The target is methanogen marker protein 4, from Methanobacteriales.

Target sequence: MIRIVAGLGENENIIKASNELNEIDDLEISLVKTEDELIEAFKNQEIDAVIRGSLKASKVIKAIKEFKSDKTINRTTYINTEDEKGFSSNYEFLLAPVGIDEGKNIEEKVTLAIQAANFIQYLGKKPKIAVLAEGRKDDLGRSERIDESLISSDKLTNRLIETFKELDNFDNDSDEISKNYSIKNYYILLEQAIEDGYNIILANDGIFGNIMFRTLVLLDKWPSYGAVTLGIDEIFIDTSRDQTVEGYVRSLKLAYRLAKLRE

Starting binder sequence: MRFRLPWNDFMRLLGMVYDSMVRFKERQLGRRLTDEERDEWAYRLILFQYRRDYGPDEDDLSDEEIRELARRMRRLLR

Backbone model:
Amino acid sequence: MIRIVAGLGENENIIKASNELNEIDDLEISLVKTEDELIEAFKNQEIDAVIRGSLKASKVIKAIKEFKSDKTINRTTYINTEDEKGFSSNYEFLLAPVGIDEGKNIEEKVTLAIQAANFIQYLGKKPKIAVLAEGRKDDLGRSERIDESLISSDKLTNRLIETFKELDNFDNDSDEISKNYSIKNYYILLEQAIEDGYNIILANDGIFGNIMFRTLVLLDKWPSYGAVTLGIDEIFIDTSRDQTVEGYVRSLKLAYRLAKLRE
Amino acid sequence: MRFRLPWNDFMRLLGMVYDSMVRFKERQLGRRLTDEERDEWAYRLILFQYRRDYGPDEDDLSDEEIRELARRMRRLLR
């Protein structure tokens, strides 16, 4: 029996979403009405996954960080189009950073990339990391922000290749990306990266990532499964308080999938 | 209300995401978008991002002013 706890705040769409999944024989979804109950569920080893649902974020996120204070925690948006009509392919990827104050530090981005790669491997997939810049490769010299992004994206790409080489014991005869990963600077070519099957999209910083998130998810309605929490063993998915029934169904399905993989 | 970035940087970032969105839509449709369709998506993107960054007190730009910003975004990238 997989046990999922979800937060029920003012937006009751999580109730309908929970009911849509009641046909799954080995899934039990429980709704809690307070942040304290949700926090207790996160700490409870009998609970396989927690979704914030429509409860308020600040108290819950603070409590998680305090409980897991020995860990570096990152959150990433998970997008998967496999169940949606109107896409030319099934796209699956993590998009990060999307918080406007995130992504200003190369060490933070390296940690995020490692955690994202571990998540993709946990899903049984080859990590393919696309680093983005804020200009084309031949835009160097056009503006200070473009130049900084080109330099930082190349530096990050080289740093990730070195780091993953050390982690994976690459072929000693080559500096090439191992068969277990792909890492490439796609510059501004977000569409090409996703079409090439890259499943970890690293924005230059959270400002650019936020613009991409708002455009794809909020404006163009791409299927987001919520913000997956990385760097901890517990399964926690953060969700908007204003999410649709379909959006909460996606988050519950992802939580169930992640819990099943852990069995 | 203020941009979080210098205006040219903000418009360039919007334009890059716009170009990617157009490419996805052309793949979905199996054809190129017309200039009118491209103008409409640029307008929707600028309006959406403008509304989110400036809020109701900054909503006094007309539809035509927003469309001019969208046209400028498209020109700035080229």

Every structure and binding effect described here is a computed prediction, and none has been measured.

## Candidate 1: R27K

Binder Arg27, in helix 1, packs against target Glu191 and Glu195 and forms salt bridges with them. According to the structural model, R27K leaves binding essentially unaffected, so the starting design remains the incumbent. The lysine only rests against Glu195, which suggests that these salt bridges contribute little.

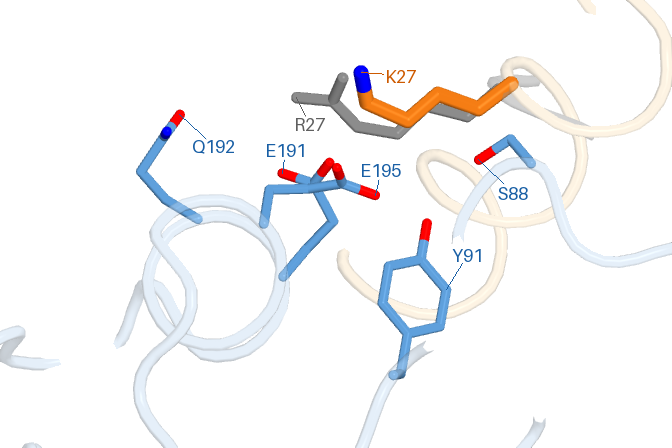
R27K near target Glu191 and Glu195, with the old side chain gray, the new one orange and target residues blue. These views use one predicted model apiece and draw its polar contacts as dashes; some don't hold up in repeat predictions, and the text doesn't count them.

## Candidate 2: K25R/Q28F/D53S

In binder helix 1, Lys25 pairs with target Asp220, and Gln28 hydrogen-bonds to the backbone of target Gly86. In helix 2, Asp53 pairs with target Arg214. Predicted affinity stays about the same, and the incumbent stands.

Arg25 preserves the salt bridge, Phe28 gives up the hydrogen bond but lies against target Gly86 and Phe87, and Ser53 hydrogen-bonds to Arg214. Each position retains some interaction, which may explain the tolerance.

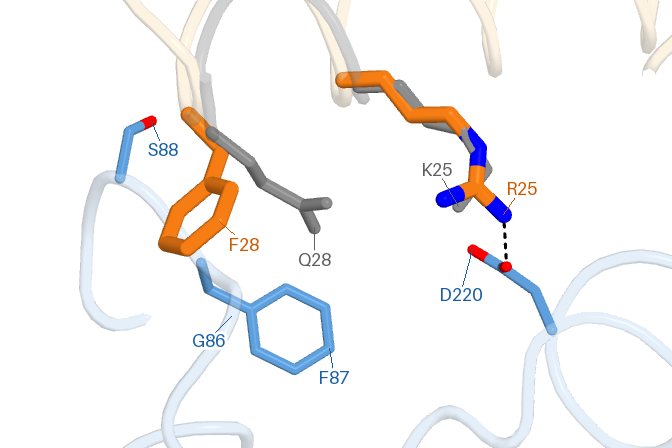
Q28F and K25R with target Gly86, Phe87 and Asp220.

## Candidate 3: L5I/F48L/R52A

Binder Leu5, in the N-terminal loop, touches target Arg145 and Ile207. In helix 2, Phe48 lies against target Arg214, Leu218 and Leu219, while Arg52 sits close to the like-charged Arg214. This variant's predicted binding parallels the incumbent's, and it is not kept.

Ile5 retains only Ile207, Leu48 keeps the phenylalanine's partners, and Ala52 hardly reaches Arg214. Relief of charge repulsion may offset the lost packing.

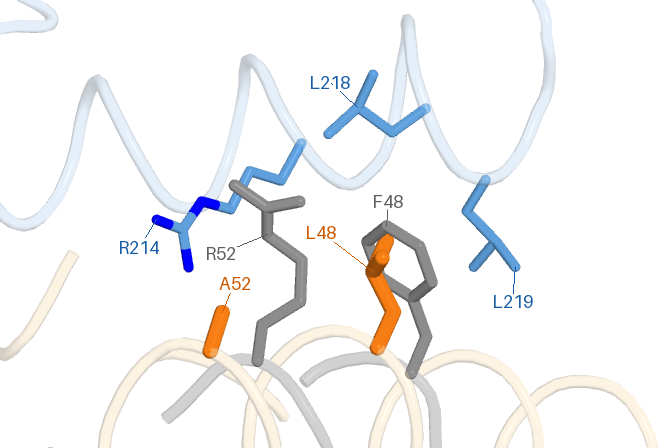
F48L and R52A with target Arg214, Leu218 and Leu219.

## Candidate 4: L13M/L14M/K25P

These mutations all fall in binder helix 1. Leu13 nestles against target Glu134, Phe208 and Ile211, Leu14 grazes Ile211, and Lys25 pairs with target Asp220. With these changes, the target is expected to find the binder a far looser partner, so they are dropped.

Met13 trades Glu134 for target Arg145 and Ile207, Met14 settles against Ile211, and Pro25 loses the salt bridge. Proline is a natural suspect because it lacks the backbone NH a helix needs, but the methionines may share the blame.

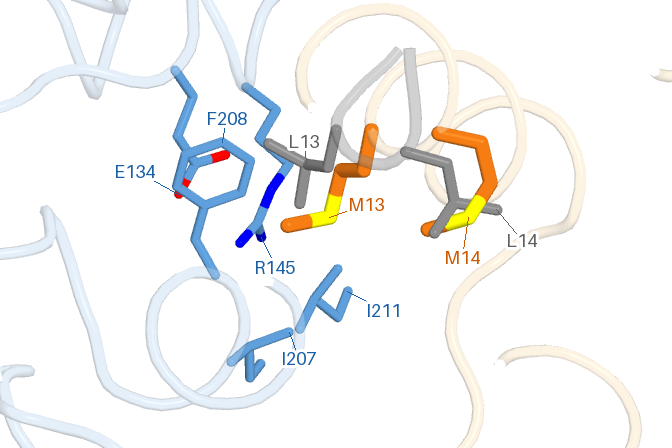
L13M and L14M with target Glu134, Arg145, Ile207, Phe208 and Ile211.

## Candidate 5: L5F/M16E/L45Y

Binder Leu5 touches target Arg145 and Ile207. Met16, in helix 1, contacts target Glu134, Ile188 and Phe208, and Leu45, in helix 2, contacts target Thr215 and Leu219. According to the structural model, these mutations sharply decrease binding, and the incumbent stays.

The variant has no reliable docked position, so its contacts cannot be read. Glu16 would plausibly be costly among hydrophobic residues and beside another glutamate, and the bulkier rings could also crowd the interface.

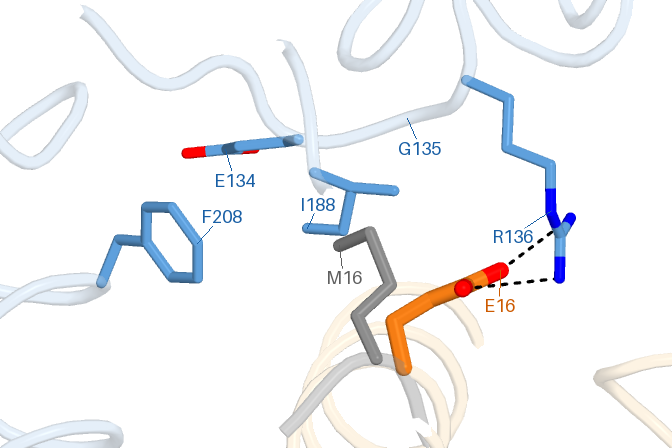
M16E with target Glu134, Ile188 and Phe208.

## Candidate 6: R12F

Binder Arg12, in helix 1, leans on target Ile146. Predicted affinity for the R12F variant goes up, and it becomes the incumbent.

Phe12 keeps Ile146 and also packs against target Arg142, while binder Asp9 gains a hydrogen bond to target Ser143. A neutral ring probably covers the isoleucine better and avoids placing positive charge near the target's arginines. Because this mutation comes alone, it earns the credit.

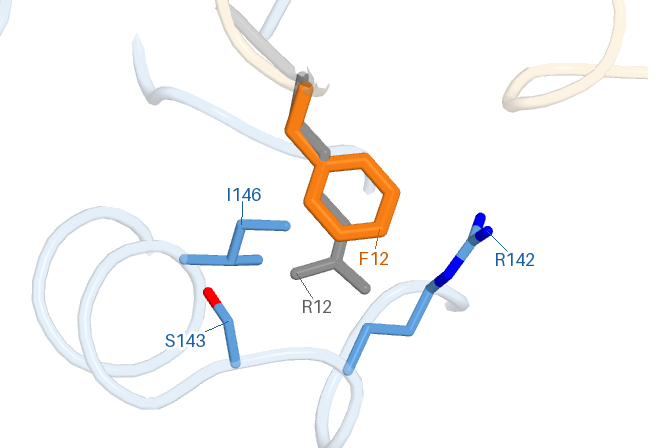
R12F with target Arg142, Ser143 and Ile146.

## Candidate 7: F3E/R27S

In the incumbent, Phe3 of the N-terminal loop sits against target Ile100, Ile207, Ile211 and Arg214. Binder Arg27 pairs with target Glu191 and Glu195. The variant's predicted binding underperforms the incumbent's, and it is set aside.

Glu3 makes no lasting contact, although binder Met1 now touches part of that patch. Ser27 hydrogen-bonds to Glu195. Since losing the salt bridges cost little in R27K, the likelier problem is a charge replacing the ring among the isoleucines.

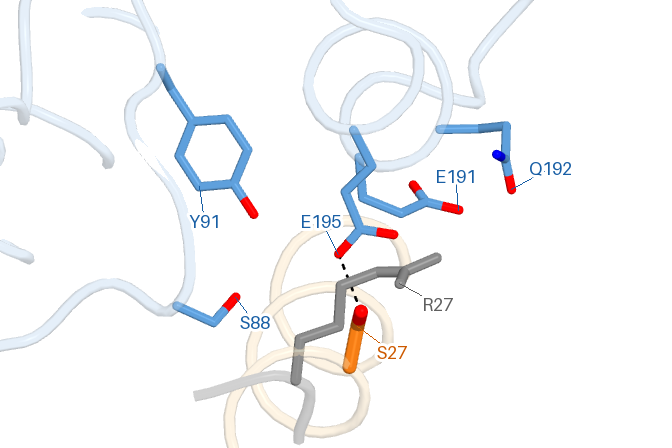
R27S with target Glu191 and Glu195.

## Candidate 8: M16L/L77P

Binder Met16 now touches target Glu134 and Ile188, and the backbone of Leu77, in the C-terminal loop, hydrogen-bonds to target Arg136. With M16L/L77P, the target is predicted to find the binder a tighter partner, and both mutations pass into the new incumbent.

Leu16 keeps the methionine's partners and reaches target Phe208. Pro77 scarcely meets Arg136, but the backbone of binder Arg78 takes over the hydrogen bond. Binder Trp41 also gains contact with target Leu219. Better hydrophobic fit at position 16 is a plausible cause, though the proline's effect cannot be separated from it.

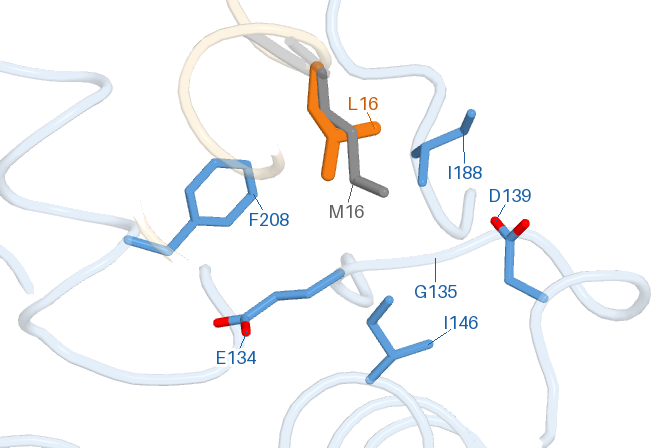
M16L with target Glu134, Ile188 and Phe208.

## Candidate 9: L13F/V17S/P77K

Binder Leu13 contacts target Glu134, Phe208 and Ile211. One helical turn away, Val17 contacts target Phe208 and Thr215, while Pro77 just brushes target Arg136. According to the structural model, these mutations greatly decrease binding, so none is kept.

No dependable bound arrangement emerges. Phe13 may be too bulky, Ser17 too polar beside Phe208, or Lys77 repelled by Arg136, and this candidate cannot distinguish among them.

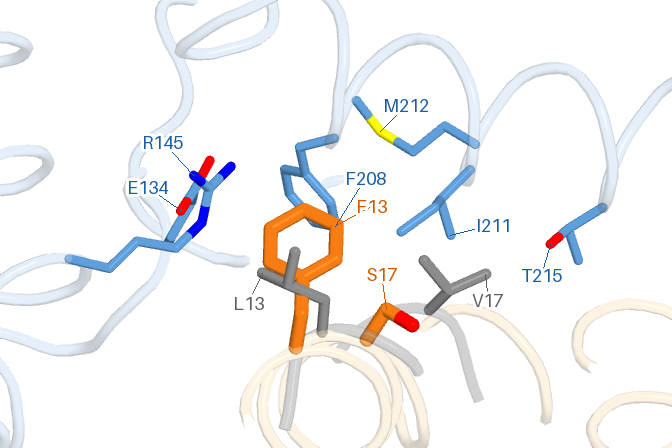
L13F and V17S, laid onto the incumbent's pose, with target Phe208, Ile211 and Thr215.

## Candidate 10: F3W

Binder Phe3 covers target Ile100, Ile207, Asn210, Ile211 and Arg214. Predicted affinity for the F3W variant stays about the same, and the incumbent holds. Trp3 keeps the isoleucines but loses Asn210 and Arg214. Hydrophobic cover seems to be what matters here, with no reward for extra size.

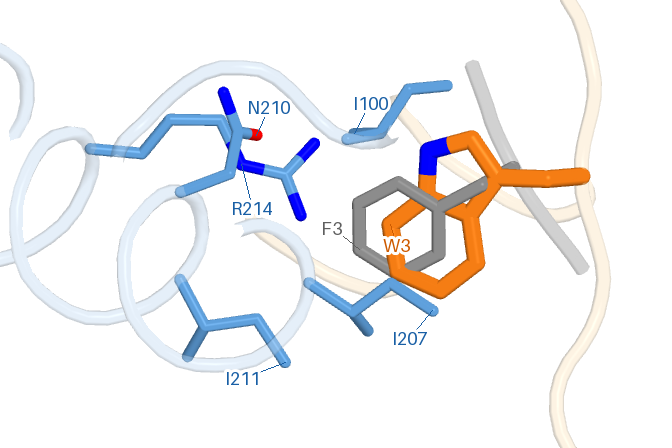
F3W with target Ile100, Ile207, Asn210, Ile211 and Arg214.

## Candidate 11: F3I/F10W/Q28R

Binder Phe3 occupies the same isoleucine patch. In helix 1, Phe10 by now has no persistent target contact, and Gln28 touches target Gly86 and hydrogen-bonds to its backbone. This variant's predicted binding outperforms the incumbent's, and all three mutations are carried forward.

Ile3 keeps the target isoleucines and Arg214, Trp10 makes no stable contact, and Arg28 reproduces the glutamine's interactions. Nearby, binder Leu14 gains packing against target Ile211. These small shifts do not clearly explain the gain or single out a mutation.

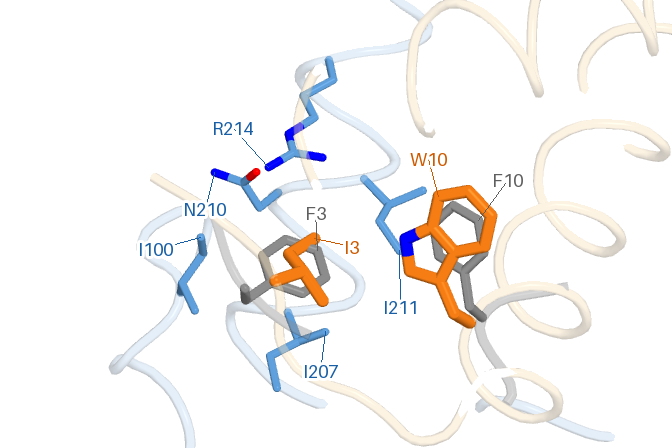
F3I and F10W with target Ile100, Ile207, Ile211 and Arg214.

## Candidate 12: I3R/F12R/L13Q

Binder Ile3 lies on the isoleucine patch, Phe12 on target Ile146, and Leu13 on target Glu134, Phe208 and Ile211. With these mutations, the target is expected to find the binder a much looser partner, and the incumbent remains.

Arg3 loses steady contact. Arg12 forms a salt bridge with target Asp139 but sits near target Arg136 and Arg142, which share its charge. Gln13 loses Ile211 and, like Arg12, hydrogen-bonds to the Glu134 backbone. The new polar bonds apparently cannot repay the lost hydrophobic contact and added repulsion.

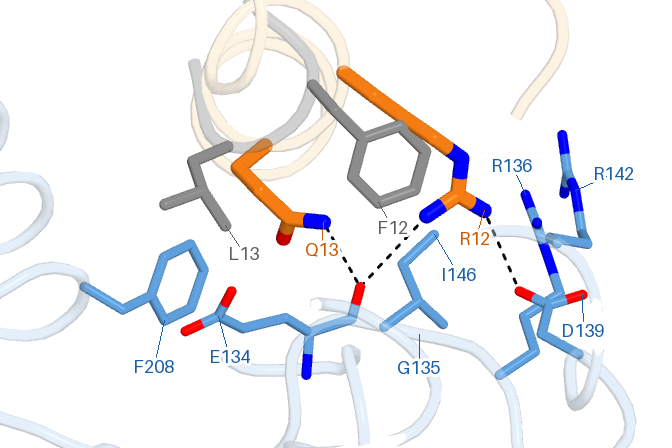
L13Q and F12R with target Glu134, Arg136, Asp139, Arg142, Ile146 and Phe208.

## Candidate 13: V17A

Binder Val17 touches target Phe208 and Thr215. According to the structural model, V17A leaves binding about the same, and valine stays. Ala17 retains only Thr215, while binder Phe24 picks up target Leu190 and binder Met21 shifts from target Leu216 to Leu219. Valine's bulk appears dispensable, so its loss alone is unlikely to explain candidate 9.

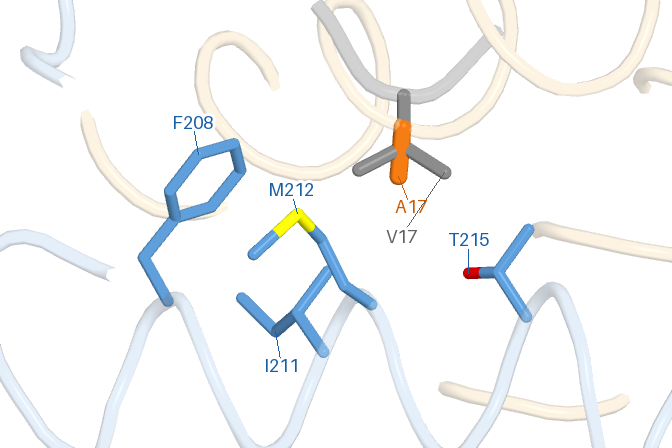
V17A with target Phe208 and Thr215.

## Candidate 14: R78M

The binder's C-terminal Arg78 lies near the like-charged target Arg136. Predicted affinity for the R78M variant is essentially unchanged, and the incumbent stands. Met78 removes the repulsion and hydrogen-bonds to Arg136 through its backbone. A flexible chain end may simply contribute too little for this to matter.

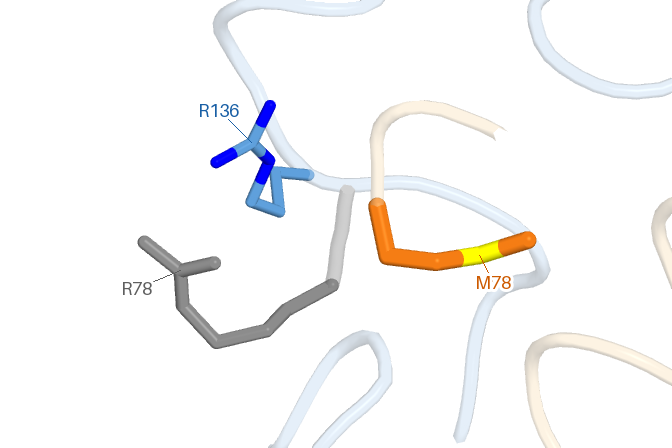
R78M with target Arg136.

## Candidate 15: F24Y/D53E

Binder Phe24, in helix 1, fits among target Tyr91, Glu191, Ile194 and Trp222, and binder Asp53 pairs with target Arg214. The variant's predicted binding underperforms the incumbent's, so it is discarded.

Glu53 keeps the salt bridge, whereas Tyr24 exchanges Ile194 for target Glu195. Elsewhere, binder Ile3 and Leu14 lose contact with target Ile207 and Ile211, respectively. The added hydroxyl may push the ring out of its hydrophobic seat, though the longer Glu53 could also contribute.

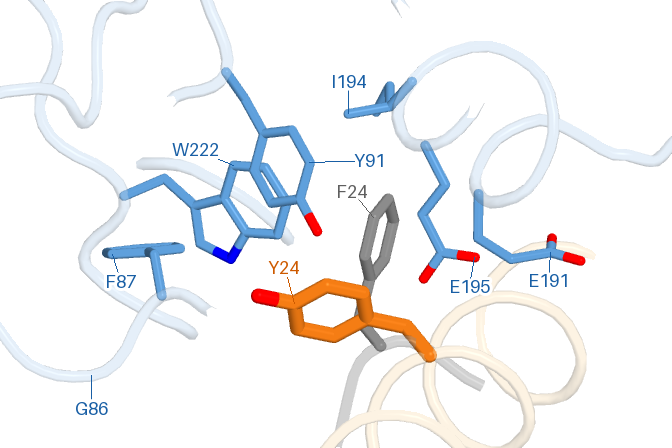
F24Y with target Tyr91, Glu191, Ile194, Glu195 and Trp222.

## Candidate 16: R27N

Binder Arg27 touches target Ser88 and forms salt bridges with target Glu191 and Glu195. With R27N, the target is predicted to find the binder a practically unchanged partner, and arginine is retained. Asn27 hydrogen-bonds to the same glutamates, suggesting that a neutral polar group serves as well as a charge.

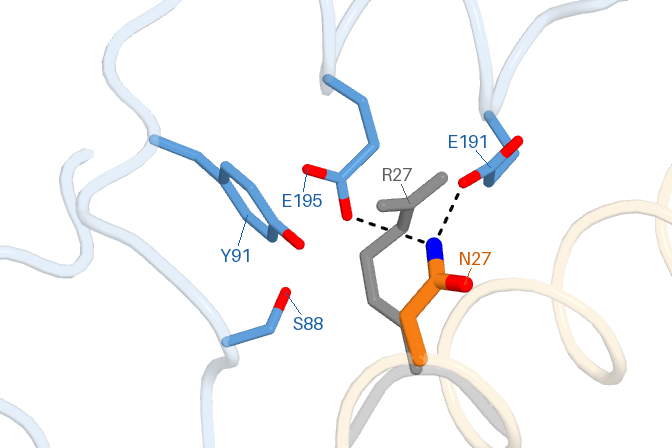
R27N with target Ser88, Glu191 and Glu195.

## The final design

The best design is candidate 11, which carries F3I/F10W/R12F/M16L/Q28R/L77P. Its predicted binding is far better than the starting design's, and its interface is modelled with confidence.

Final binder sequence: MRIRLPWNDWMFLLGLVYDSMVRFKERRLGRRLTDEERDEWAYRLILFQYRRDYGPDEDDLSDEEIRELARRMRRLPR

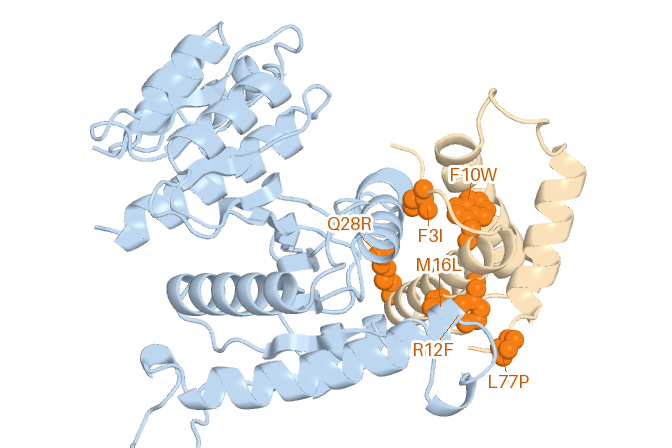
The final complex, with the target pale blue, the binder pale orange and side chains that differ from the start as orange spheres.

## What this target wants

The predictions favor a hydrophobic face on binder helix 1. Leu13, Leu16 and Val17 gather around target Phe208, although alanine suffices at 17. Phe12 covers target Ile146 and is the only mutation that improves predicted binding when tried alone. Phe24 sits against target Tyr91, Ile194 and Trp222. In the binder's N-terminal loop, position 3 needs a hydrophobic side chain for target Ile100, Ile207 and Ile211, and isoleucine, phenylalanine and tryptophan all serve.

Binder helix 2 adds packing from Trp41, Leu45 and Phe48 around target Thr215, Leu218 and Leu219, with Gln49 and Asp53 engaging target Arg214. Several polar positions look forgiving: binder position 27 accepts lysine or asparagine, and changes at 28, 52, 53 and 78 appear without a predicted loss.

The predictions argue against arginine at binder position 12. With less certainty, since these mutations come only in combinations, they also disfavor charges at 3 or 16, replacing Leu13, tyrosine at 24 and proline within helix 1. Overall, they favor well-fitted hydrophobic side chains over added salt bridges and hydrogen bonds.